# Nanobody variants against the bacterial chaperone NapD

NapD sequence: MPISGLVITFASQVEEHSAAIESLHEVPEIEIGNASGSKLAIVVDSADKRRDQQIWNMVRELPGVIDLAVAMVAFDEDNETAERESIRNLE

Starting nanobody, numbered sequentially: EVQLVESGGGLVQPGRSLTLSCAASGFIVSKNLVGWYRQAPGKQRELVAAINRTSTGYADSVKGRFTISRDNAKNSIYLQMNSLRPEDTALYYCAAFVFELLQLYWGQGTQVTVSS

Backbone model:
């Protein structure tokens, strides 16, 4: 199961974006973490890579969101590195 | 102050097992996203396993062989590595995304070498 630690950056203080926050609460795969200024930590724990990407895309499109940074990811599309060894060095 | 201290690395033969440990201080492991990365020579650092409050995640290359776990009383995480292969040779880092600080923290790393 993909698990990602993400930092959302809003255009202004997190508290001013209640509609976006309500949208985040409606997604069962999202755990909302701490806010500091314009930044909000979330964890996305989804059933598969497709769902994970759908959630990331939805978050990027929320009103007031100007950036979504990946702090920590357990998998992504590149985790098909069940391919041996040196694939990361080629990219 | 956030600190992550790894131990348990070493030289082992293929097919053997190792357990890595990471003692955390300055934050509560069970309230954050914590895991293990590895970096082989000449390669980019990759996430191997992670654990949050409710679930775990693994890189495809280690599924079924590696298990991440947590001991909340000791504020520590572990990586049980079974059926080790030469390609698992890497420097293994404990890492934590600490929500209150909005930052990813790293340990110093522990070397695992799998060689016949």
């Amino acid at each position: 199961m993909p698990i990602s630690g993400l930092v959302i950056t809003f255009a202004s203080q997190v508290e001013e974006h209640s509609a976006a926050i309500e949208s985040l609460h409606e997604v069962p795969e999202i755990e909302i973490g701490n806010a500091s200024g314009s930044k909000l930590a979330i964890v996305v724990d989804s059933a598969d890579k497709r769902r994970d990407q759908q959630i990331w895309n939805m978050v990027r499109e929320l009103p007031g969101v100007i950036d979504l940074a990946v702090a920590m990811v357990a998998f992504d599309e590149d985790n098909e590195t069940a391919e041996r060894e040196s694939i990361r060095n080629l990219e | 102050e956030v600190q992550l201290v790894e131990s348990g690395g070493g030289l082992v033969q293929p097919g053997r097992s190792l357990t890595l440990s990471c003692a955390a201080s300055g934050f509560i492991v069970s309230k954050n996203l914590v895991g293990w990365y590895r970096q082989a020579p000449g390669k980019q650092r990759e996430l191997v396993a992670a654990i949050n409050r409710t679930s775990t995640g693994y890189a495809d290359s280690v599924k079924g062989r590696f298990t991440i776990s947590r001991d909340n009383a000791k504020n520590s995480i572990y990586l049980q590595m079974n059926s080790l292969r030469p390609e698992d040779t890497a420097l293994y880092y404990c890492a934590a995304f600490v929500f209150e600080l909005l930052q990813l923290y790293w340990g110093q790393g522990t070397q695992v070498t799998v060689s016949s």

Every structure and shift in binding described here comes from computation, not experiment.

## CDR3 and the NapD strands

Variant 1 makes the nanobody swap Phe97Val. Phe97 lies against NapD strand residues Gly5, Leu6, Val7, Ala41 and Ala71. The result is a far poorer predicted binder than the start. No reliable pose emerges, probably because valine cannot fill the space above these mostly small side chains.

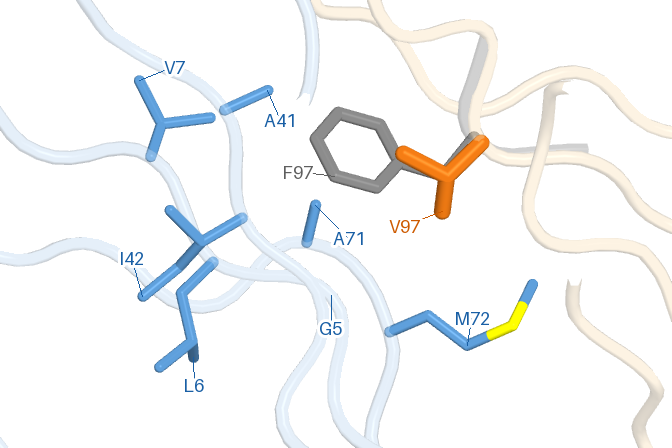
Phe97Val near NapD Gly5, Val7 and Ala41, with the old side chain gray, the new one orange and target residues blue. Throughout, dashed lines are the polar contacts of just the one model drawn; the text counts only contacts that most of the models share.

Variant 2 applies Phe99Leu to the start, where the ring touches NapD Ala41 and Val43. It is far superior by the score and becomes the current lead. Leu99 keeps those partners and adds NapD Gly33 and Ile42, while the backbone of binder Glu100 gains a hydrogen bond to NapD Asn34. The smaller, branched side chain may let the loop settle closer.

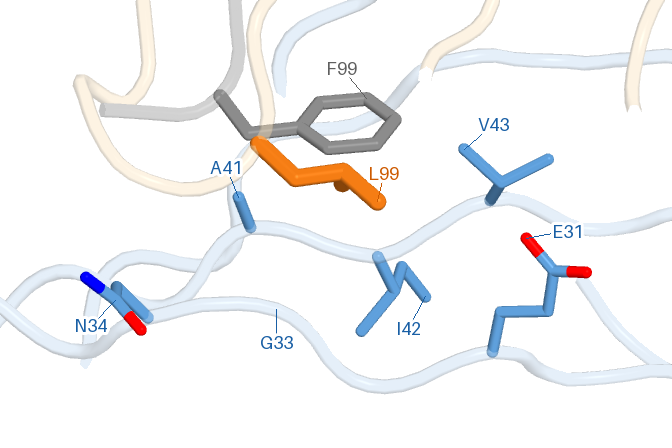
Phe99Leu among NapD Gly33, Ala41, Ile42 and Val43.

Variant 3 carries Leu104Gln, replacing a leucine that touches NapD Leu90 in the current lead. It is a poorer predicted binder. Gln104 meets NapD Ala71 and Met72 and hydrogen-bonds to the Ala71 backbone, which may not repay the cost of stripping water from an amide.

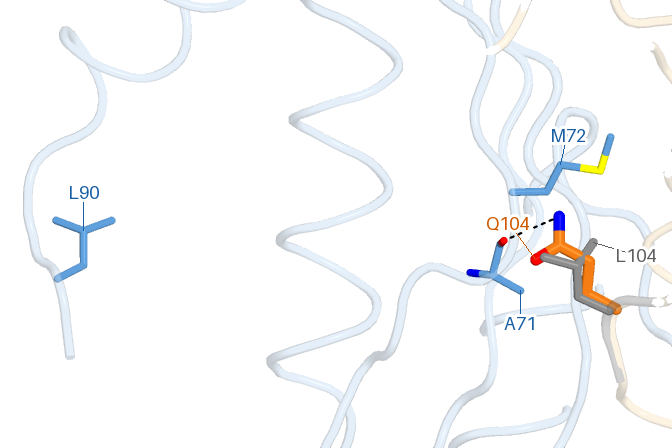
Leu104Gln beside NapD Ala71, Met72 and Leu90.

## CDR2 near Asp45, and the base of CDR3

Variant 4 is Ser55Arg + Gln103Glu. In CDR2, Ser55 touches NapD Ile3 and hydrogen-bonds to NapD Asp45; Gln103 in CDR3 has no stable partner. The pair is inferior by the score. Arg55 forms a salt bridge with Asp45, touches NapD Met1 and bonds to the backbone of NapD Ser46, while Glu103 stays free. Binder Phe97 loses NapD Val43, hinting at disturbed packing, but neither swap can be blamed alone.

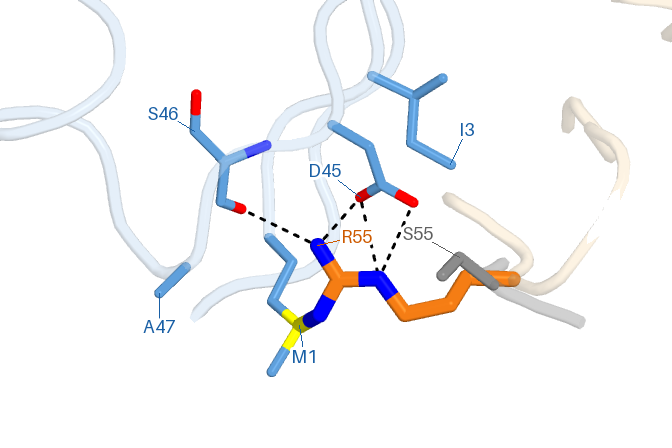
Ser55Arg near NapD Met1, Asp45 and Ser46.

Variant 5 tries Phe97Val with Leu99 in place. The ring now covers NapD Val43 and Met72 as well as its earlier partners. This is a much poorer predicted binder than the current lead, with no dependable pose. Leu99 apparently cannot make up for the missing ring.

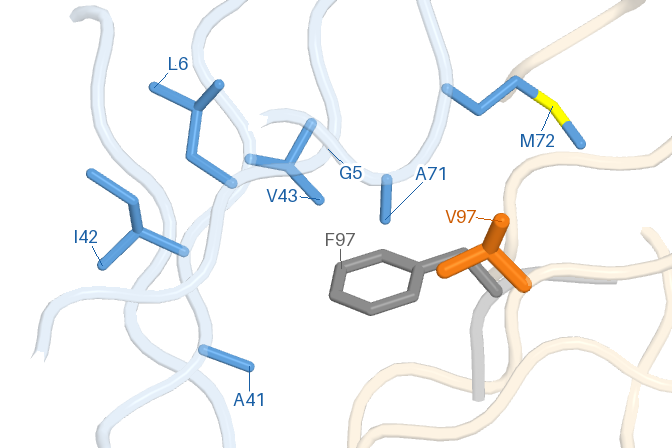
Phe97Val facing NapD Gly5, Ala41, Val43 and Met72.

Variant 6, Leu104Tyr, replaces the leucine next to NapD Leu90 with an aromatic residue. By the score it is far inferior. Tyr104 rests on NapD Met72 instead. The ring may be too bulky here, though the contacts do not explain so large a drop.

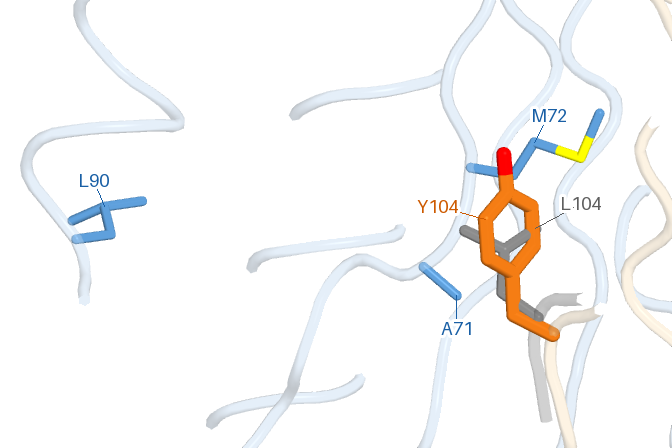
Leu104Tyr with NapD Ala71, Met72 and Leu90.

## CDR2 and the two ends of the NapD chain

Variant 7 combines Thr56Trp + Tyr58Glu. Thr56 only grazes NapD Met1 and Ile3, and Tyr58 just reaches NapD Phe75. A better predicted binder results, and both swaps enter the current lead. Trp56 lies against NapD Arg84, while Glu58 brushes Phe75 and Arg84. An indole and a nearby negative charge could each suit arginine, so the credit cannot be divided.

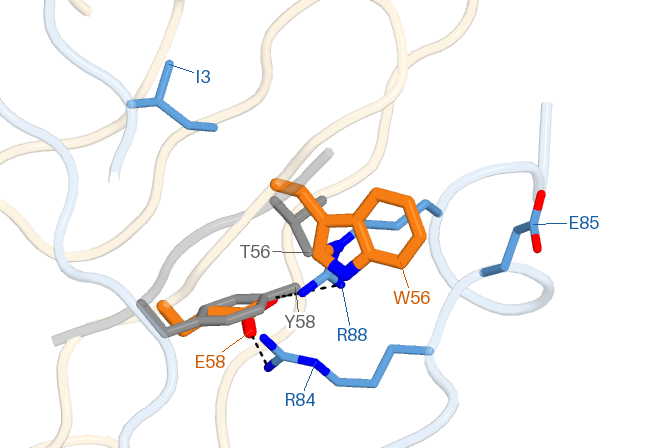
Thr56Trp + Tyr58Glu near NapD Ile3 and Arg84, with the old binder laid onto the new pose.

Variant 8 introduces Ser55Ile at the serine that touches NapD Ile3 and bonds to NapD Asp45. It proves far inferior by the score. Ile55 contacts NapD Met1 and Ile3 but has no hydroxyl, and binder Asn52 also loses its hydrogen bond to Asp45. Depriving that carboxylate of its partners is the likely cost.

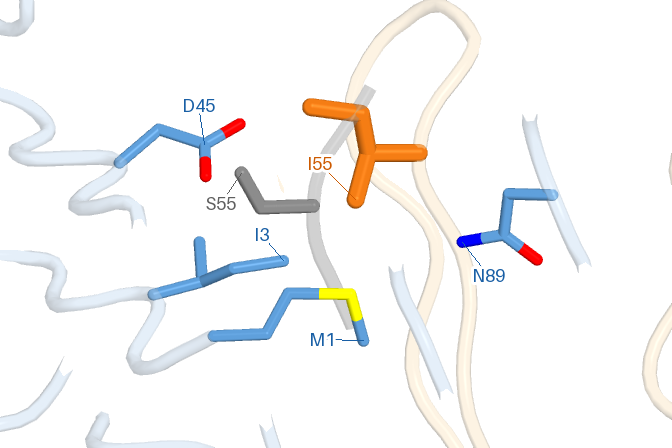
Ser55Ile beside NapD Met1, Ile3 and Asp45.

Variant 9 is Gly57Trp, at a glycine that skims NapD Phe75 and Arg84. It is superior by the score and takes over as the current lead. Trp57 spreads across NapD Ala74, Phe75 and Asp76 and hydrogen-bonds to Asp76. The added surface seems to outweigh any repulsion from binder Asp60, now close to that same aspartate.

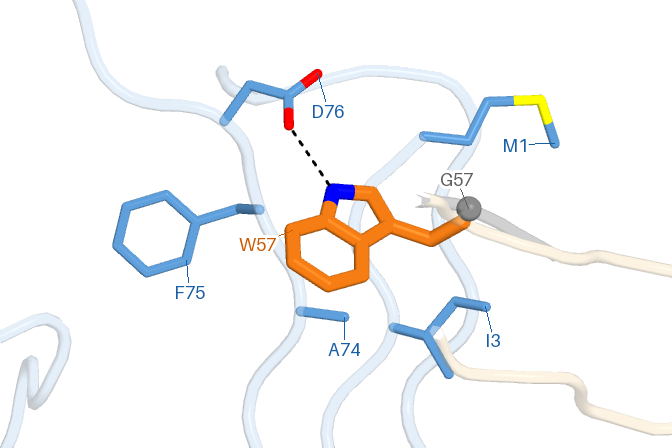
Gly57Trp by NapD Ala74, Phe75 and Asp76, with the old binder superimposed on the new pose.

Variant 10, Glu58Tyr, restores the starting residue where glutamate now lightly touches NapD Asp76. Predicted binding is about the same, and the current lead stands. Tyr58 finds no lasting partner. This position seems to matter little, which suggests, without proving, that Trp56 drove the gain in variant 7.

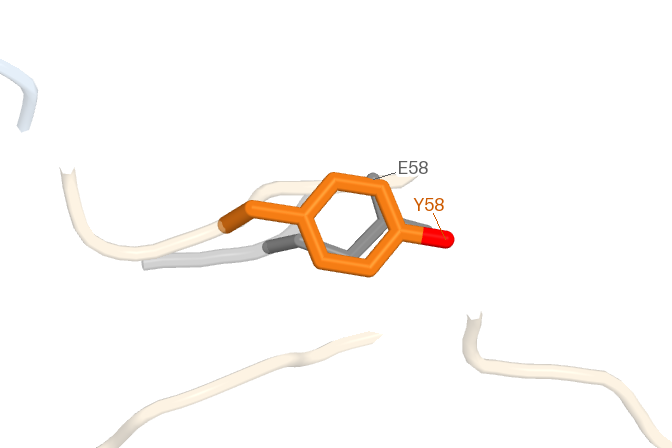
Glu58Tyr, with no NapD residue close enough to draw.

## Contacts across the three CDRs

Variant 11 pairs Leu33Val + Leu99Phe. Leu33 in CDR1 touches NapD Ile3 and Met72. Leu99 meets NapD Glu31, Gly33 and Ala41 through Val43, and shares a backbone hydrogen bond with NapD Asn34. The variant is a far poorer predicted binder and cannot be placed with confidence. Undoing variant 2 could be reason enough, so the effect of Val33 is unclear.

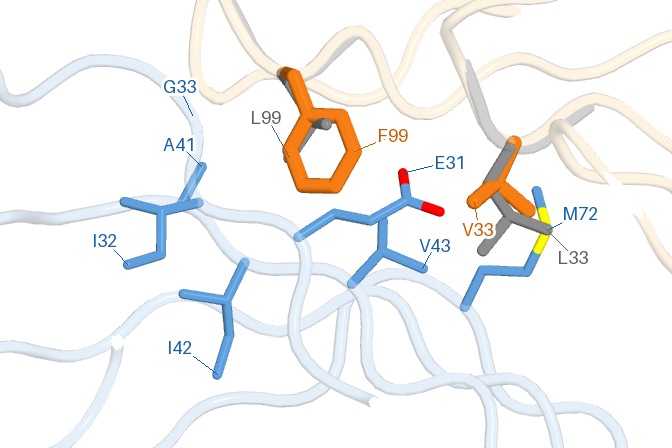
Leu33Val + Leu99Phe laid onto the earlier pose, near NapD Gly33, Val43 and Met72.

Variant 12 makes the single swap Leu33Met against NapD Ile3 and Met72. It comes out level by the score and is not kept. Met33 holds the same partners, so a flexible hydrophobic chain of similar volume appears to serve equally well.

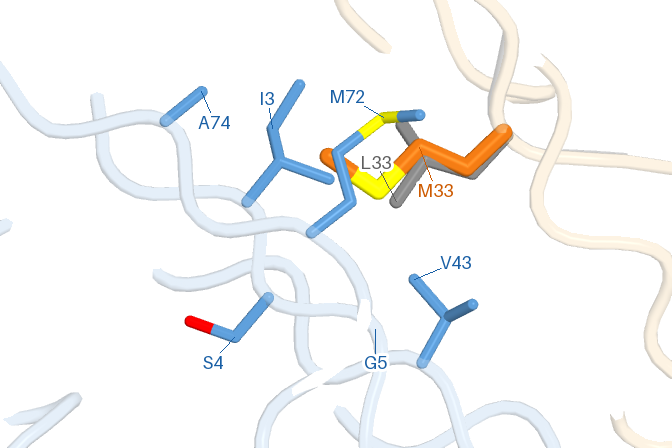
Leu33Met near NapD Ile3, Ser4 and Met72.

Variant 13 is Ser55Phe + Ala59Arg, both in CDR2. Ser55 bonds to NapD Asp45, and Ala59 scarcely reaches NapD Asp76. The combination is far inferior by the score and yields no trustworthy pose. Losing the hydroxyl is a plausible cause, as with Ile55, although Arg59 may contribute.

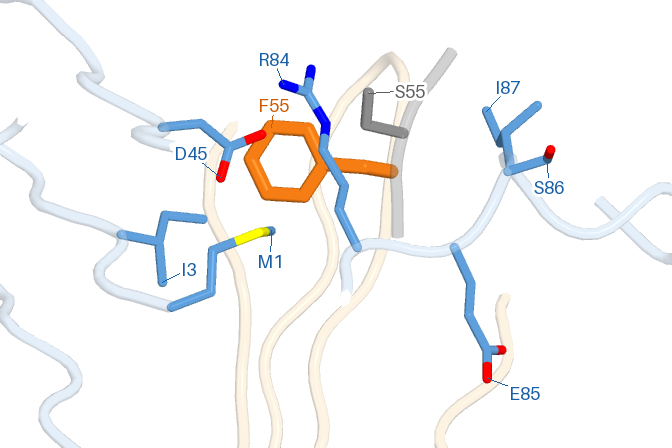
Ser55Phe near NapD Met1, Ile3, Asp45 and Arg84.

Variant 14 carries Phe97Ser + Leu99Met. The old residues share NapD Ala41 and Val43, with Phe97 extending to NapD Gly5, Val7 and Ala71 and Leu99 toward NapD Gly33. This is a much poorer predicted binder, and its pose is uncertain. Loss of the ring would fit both Phe97Val results; Met99 cannot be judged separately.

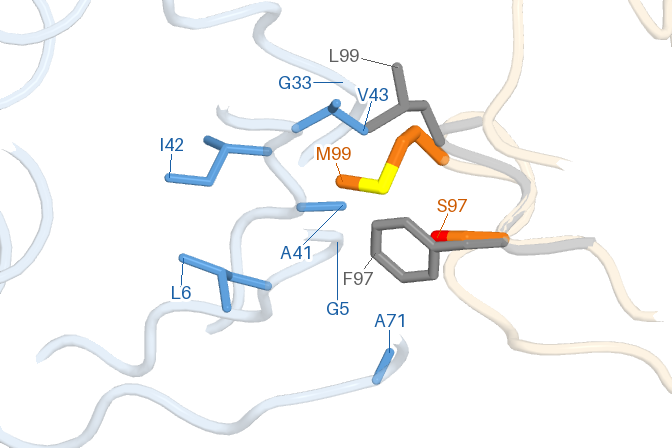
Phe97Ser + Leu99Met laid onto the earlier pose, over NapD Gly5, Ala41 and Val43.

Variant 15 joins Trp57Asp + Gln103Glu. Trp57 covers NapD Ala74 through Asp76, while Gln103 has no regular contact. By the score, the pair is far inferior. Asp57 instead touches NapD Met1 and bonds to its backbone, Glu103 remains unengaged, and binder Lys63 loses its salt bridge to Asp76. Trading a broad ring for a negative charge near an acidic loop probably hurts, though the swaps are not separated.

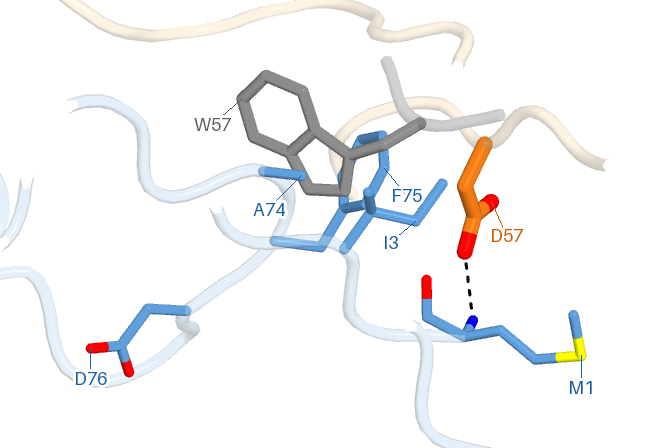
Trp57Asp with NapD Met1, Ala74, Phe75 and Asp76.

## CDR3 and CDR1 along the Asn34 strand

Variant 16 is Glu100Leu in CDR3. Glu100 leans on NapD Asn34 and hydrogen-bonds to it through its own backbone. The swap gives a poorer predicted binder. Leu100 still touches Asn34, but the bond is gone, perhaps because the new side chain shifts the loop.

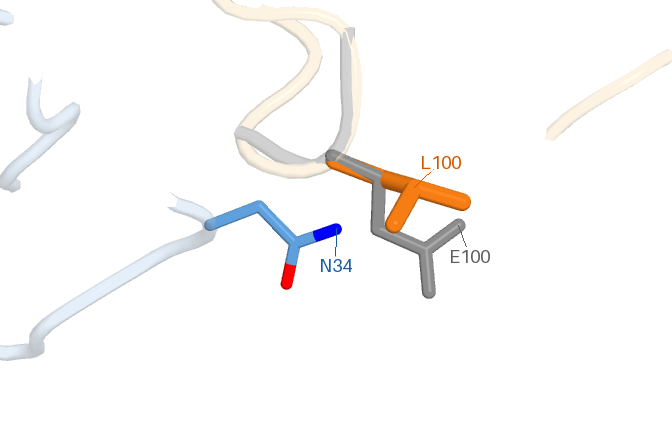
Glu100Leu beside NapD Asn34, with the old binder laid onto the new pose.

Variant 17 combines Lys31Tyr + Leu99Ser. Lys31 in CDR1 grazes NapD Glu31, and Leu99 fills the patch around NapD Gly33, Ala41 and Val43. It is inferior to the current lead by the score. Tyr31 has no consistent partner, and Ser99 hydrogen-bonds to NapD Asn34 but gives up the leucine's packing. Polar bonds seem an incomplete substitute, though Tyr31 may share the blame.

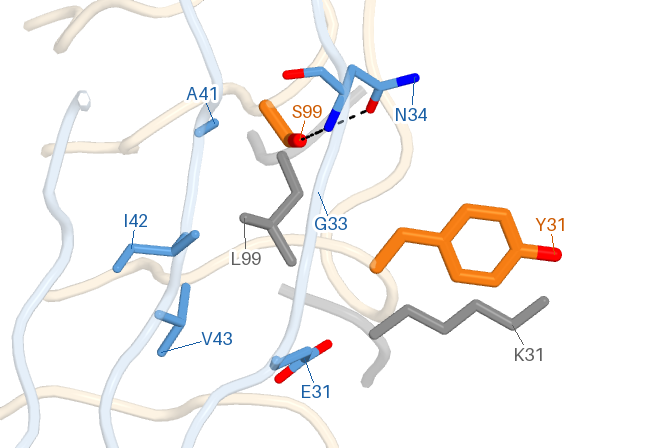
Lys31Tyr + Leu99Ser near NapD Glu31, Asn34 and Val43.

## CDR2 around Asp45

Variant 18 places Ser55Val at the hydrogen bond to NapD Asp45. A far poorer predicted binder results. Val55 touches Asp45 without bonding to it, and binder Trp57 loses both its contact with NapD Phe75 and its bond to NapD Asp76. Since valine is fairly small, polarity probably matters here as well as size.

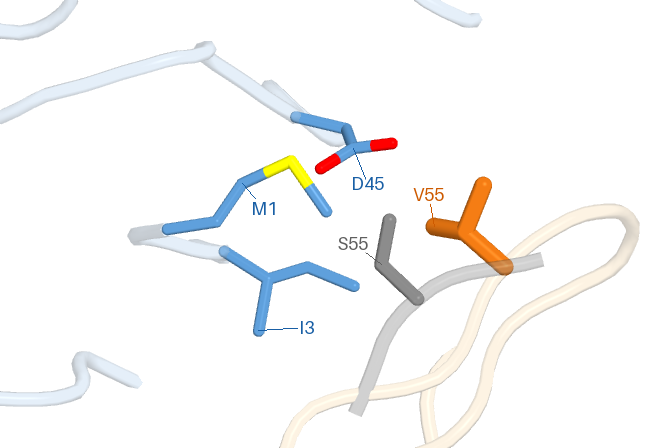
Ser55Val next to NapD Met1, Ile3 and Asp45.

Variant 19, Asn52Tyr, replaces a residue that touches NapD Ile3 and also bonds to Asp45. It is essentially unchanged by the score and is not carried forward. Tyr52 lies against NapD Ile3, Glu31, Val43 and Asp45, and this wider packing may offset the lost hydrogen bond.

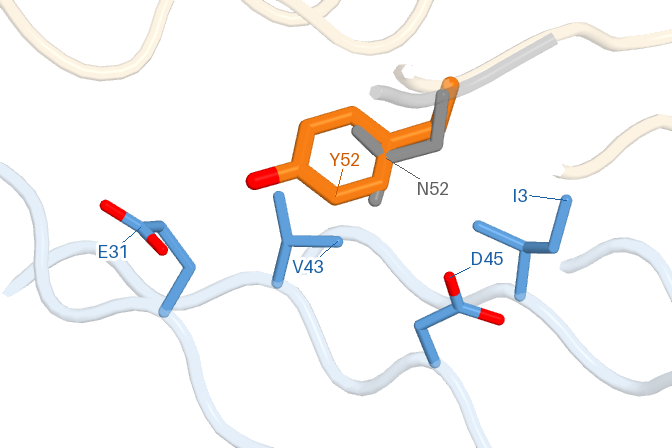
Asn52Tyr among NapD Ile3, Glu31, Val43 and Asp45.

## The whole interface

The best design is variant 9, carrying Thr56Trp + Gly57Trp + Tyr58Glu + Phe99Leu. It is a far better predicted binder than the start, and its interface is modelled with confidence.

Its sequence: EVQLVESGGGLVQPGRSLTLSCAASGFIVSKNLVGWYRQAPGKQRELVAAINRTSWWEADSVKGRFTISRDNAKNSIYLQMNSLRPEDTALYYCAAFVLELLQLYWGQGTQVTVSS

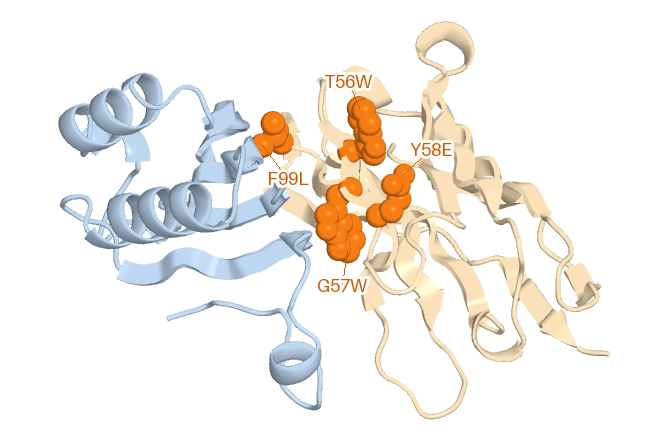
The whole complex, with NapD pale blue, the nanobody pale orange and side chains that differ from the start as orange spheres.

The predictions favor hydrophobic cover for the NapD strands: an aromatic ring at binder position 97, leucine at 99 and 104, and leucine or methionine at 33. They also favor keeping Glu100, whose backbone bonds to NapD Asn34. In CDR2 they prefer a small hydrogen-bond donor, serine, at 55 facing NapD Asp45, and tryptophan at 57 against NapD Ala74 through Asp76. Trp56 is supported only as part of a pair, while positions 52 and 58 tolerate tyrosine.

The swaps to avoid, by these predictions, are small residues at 97, phenylalanine at 99, nonpolar residues at 55, glutamine or tyrosine at 104 and, less certainly, serine at 99 or an acid at 57.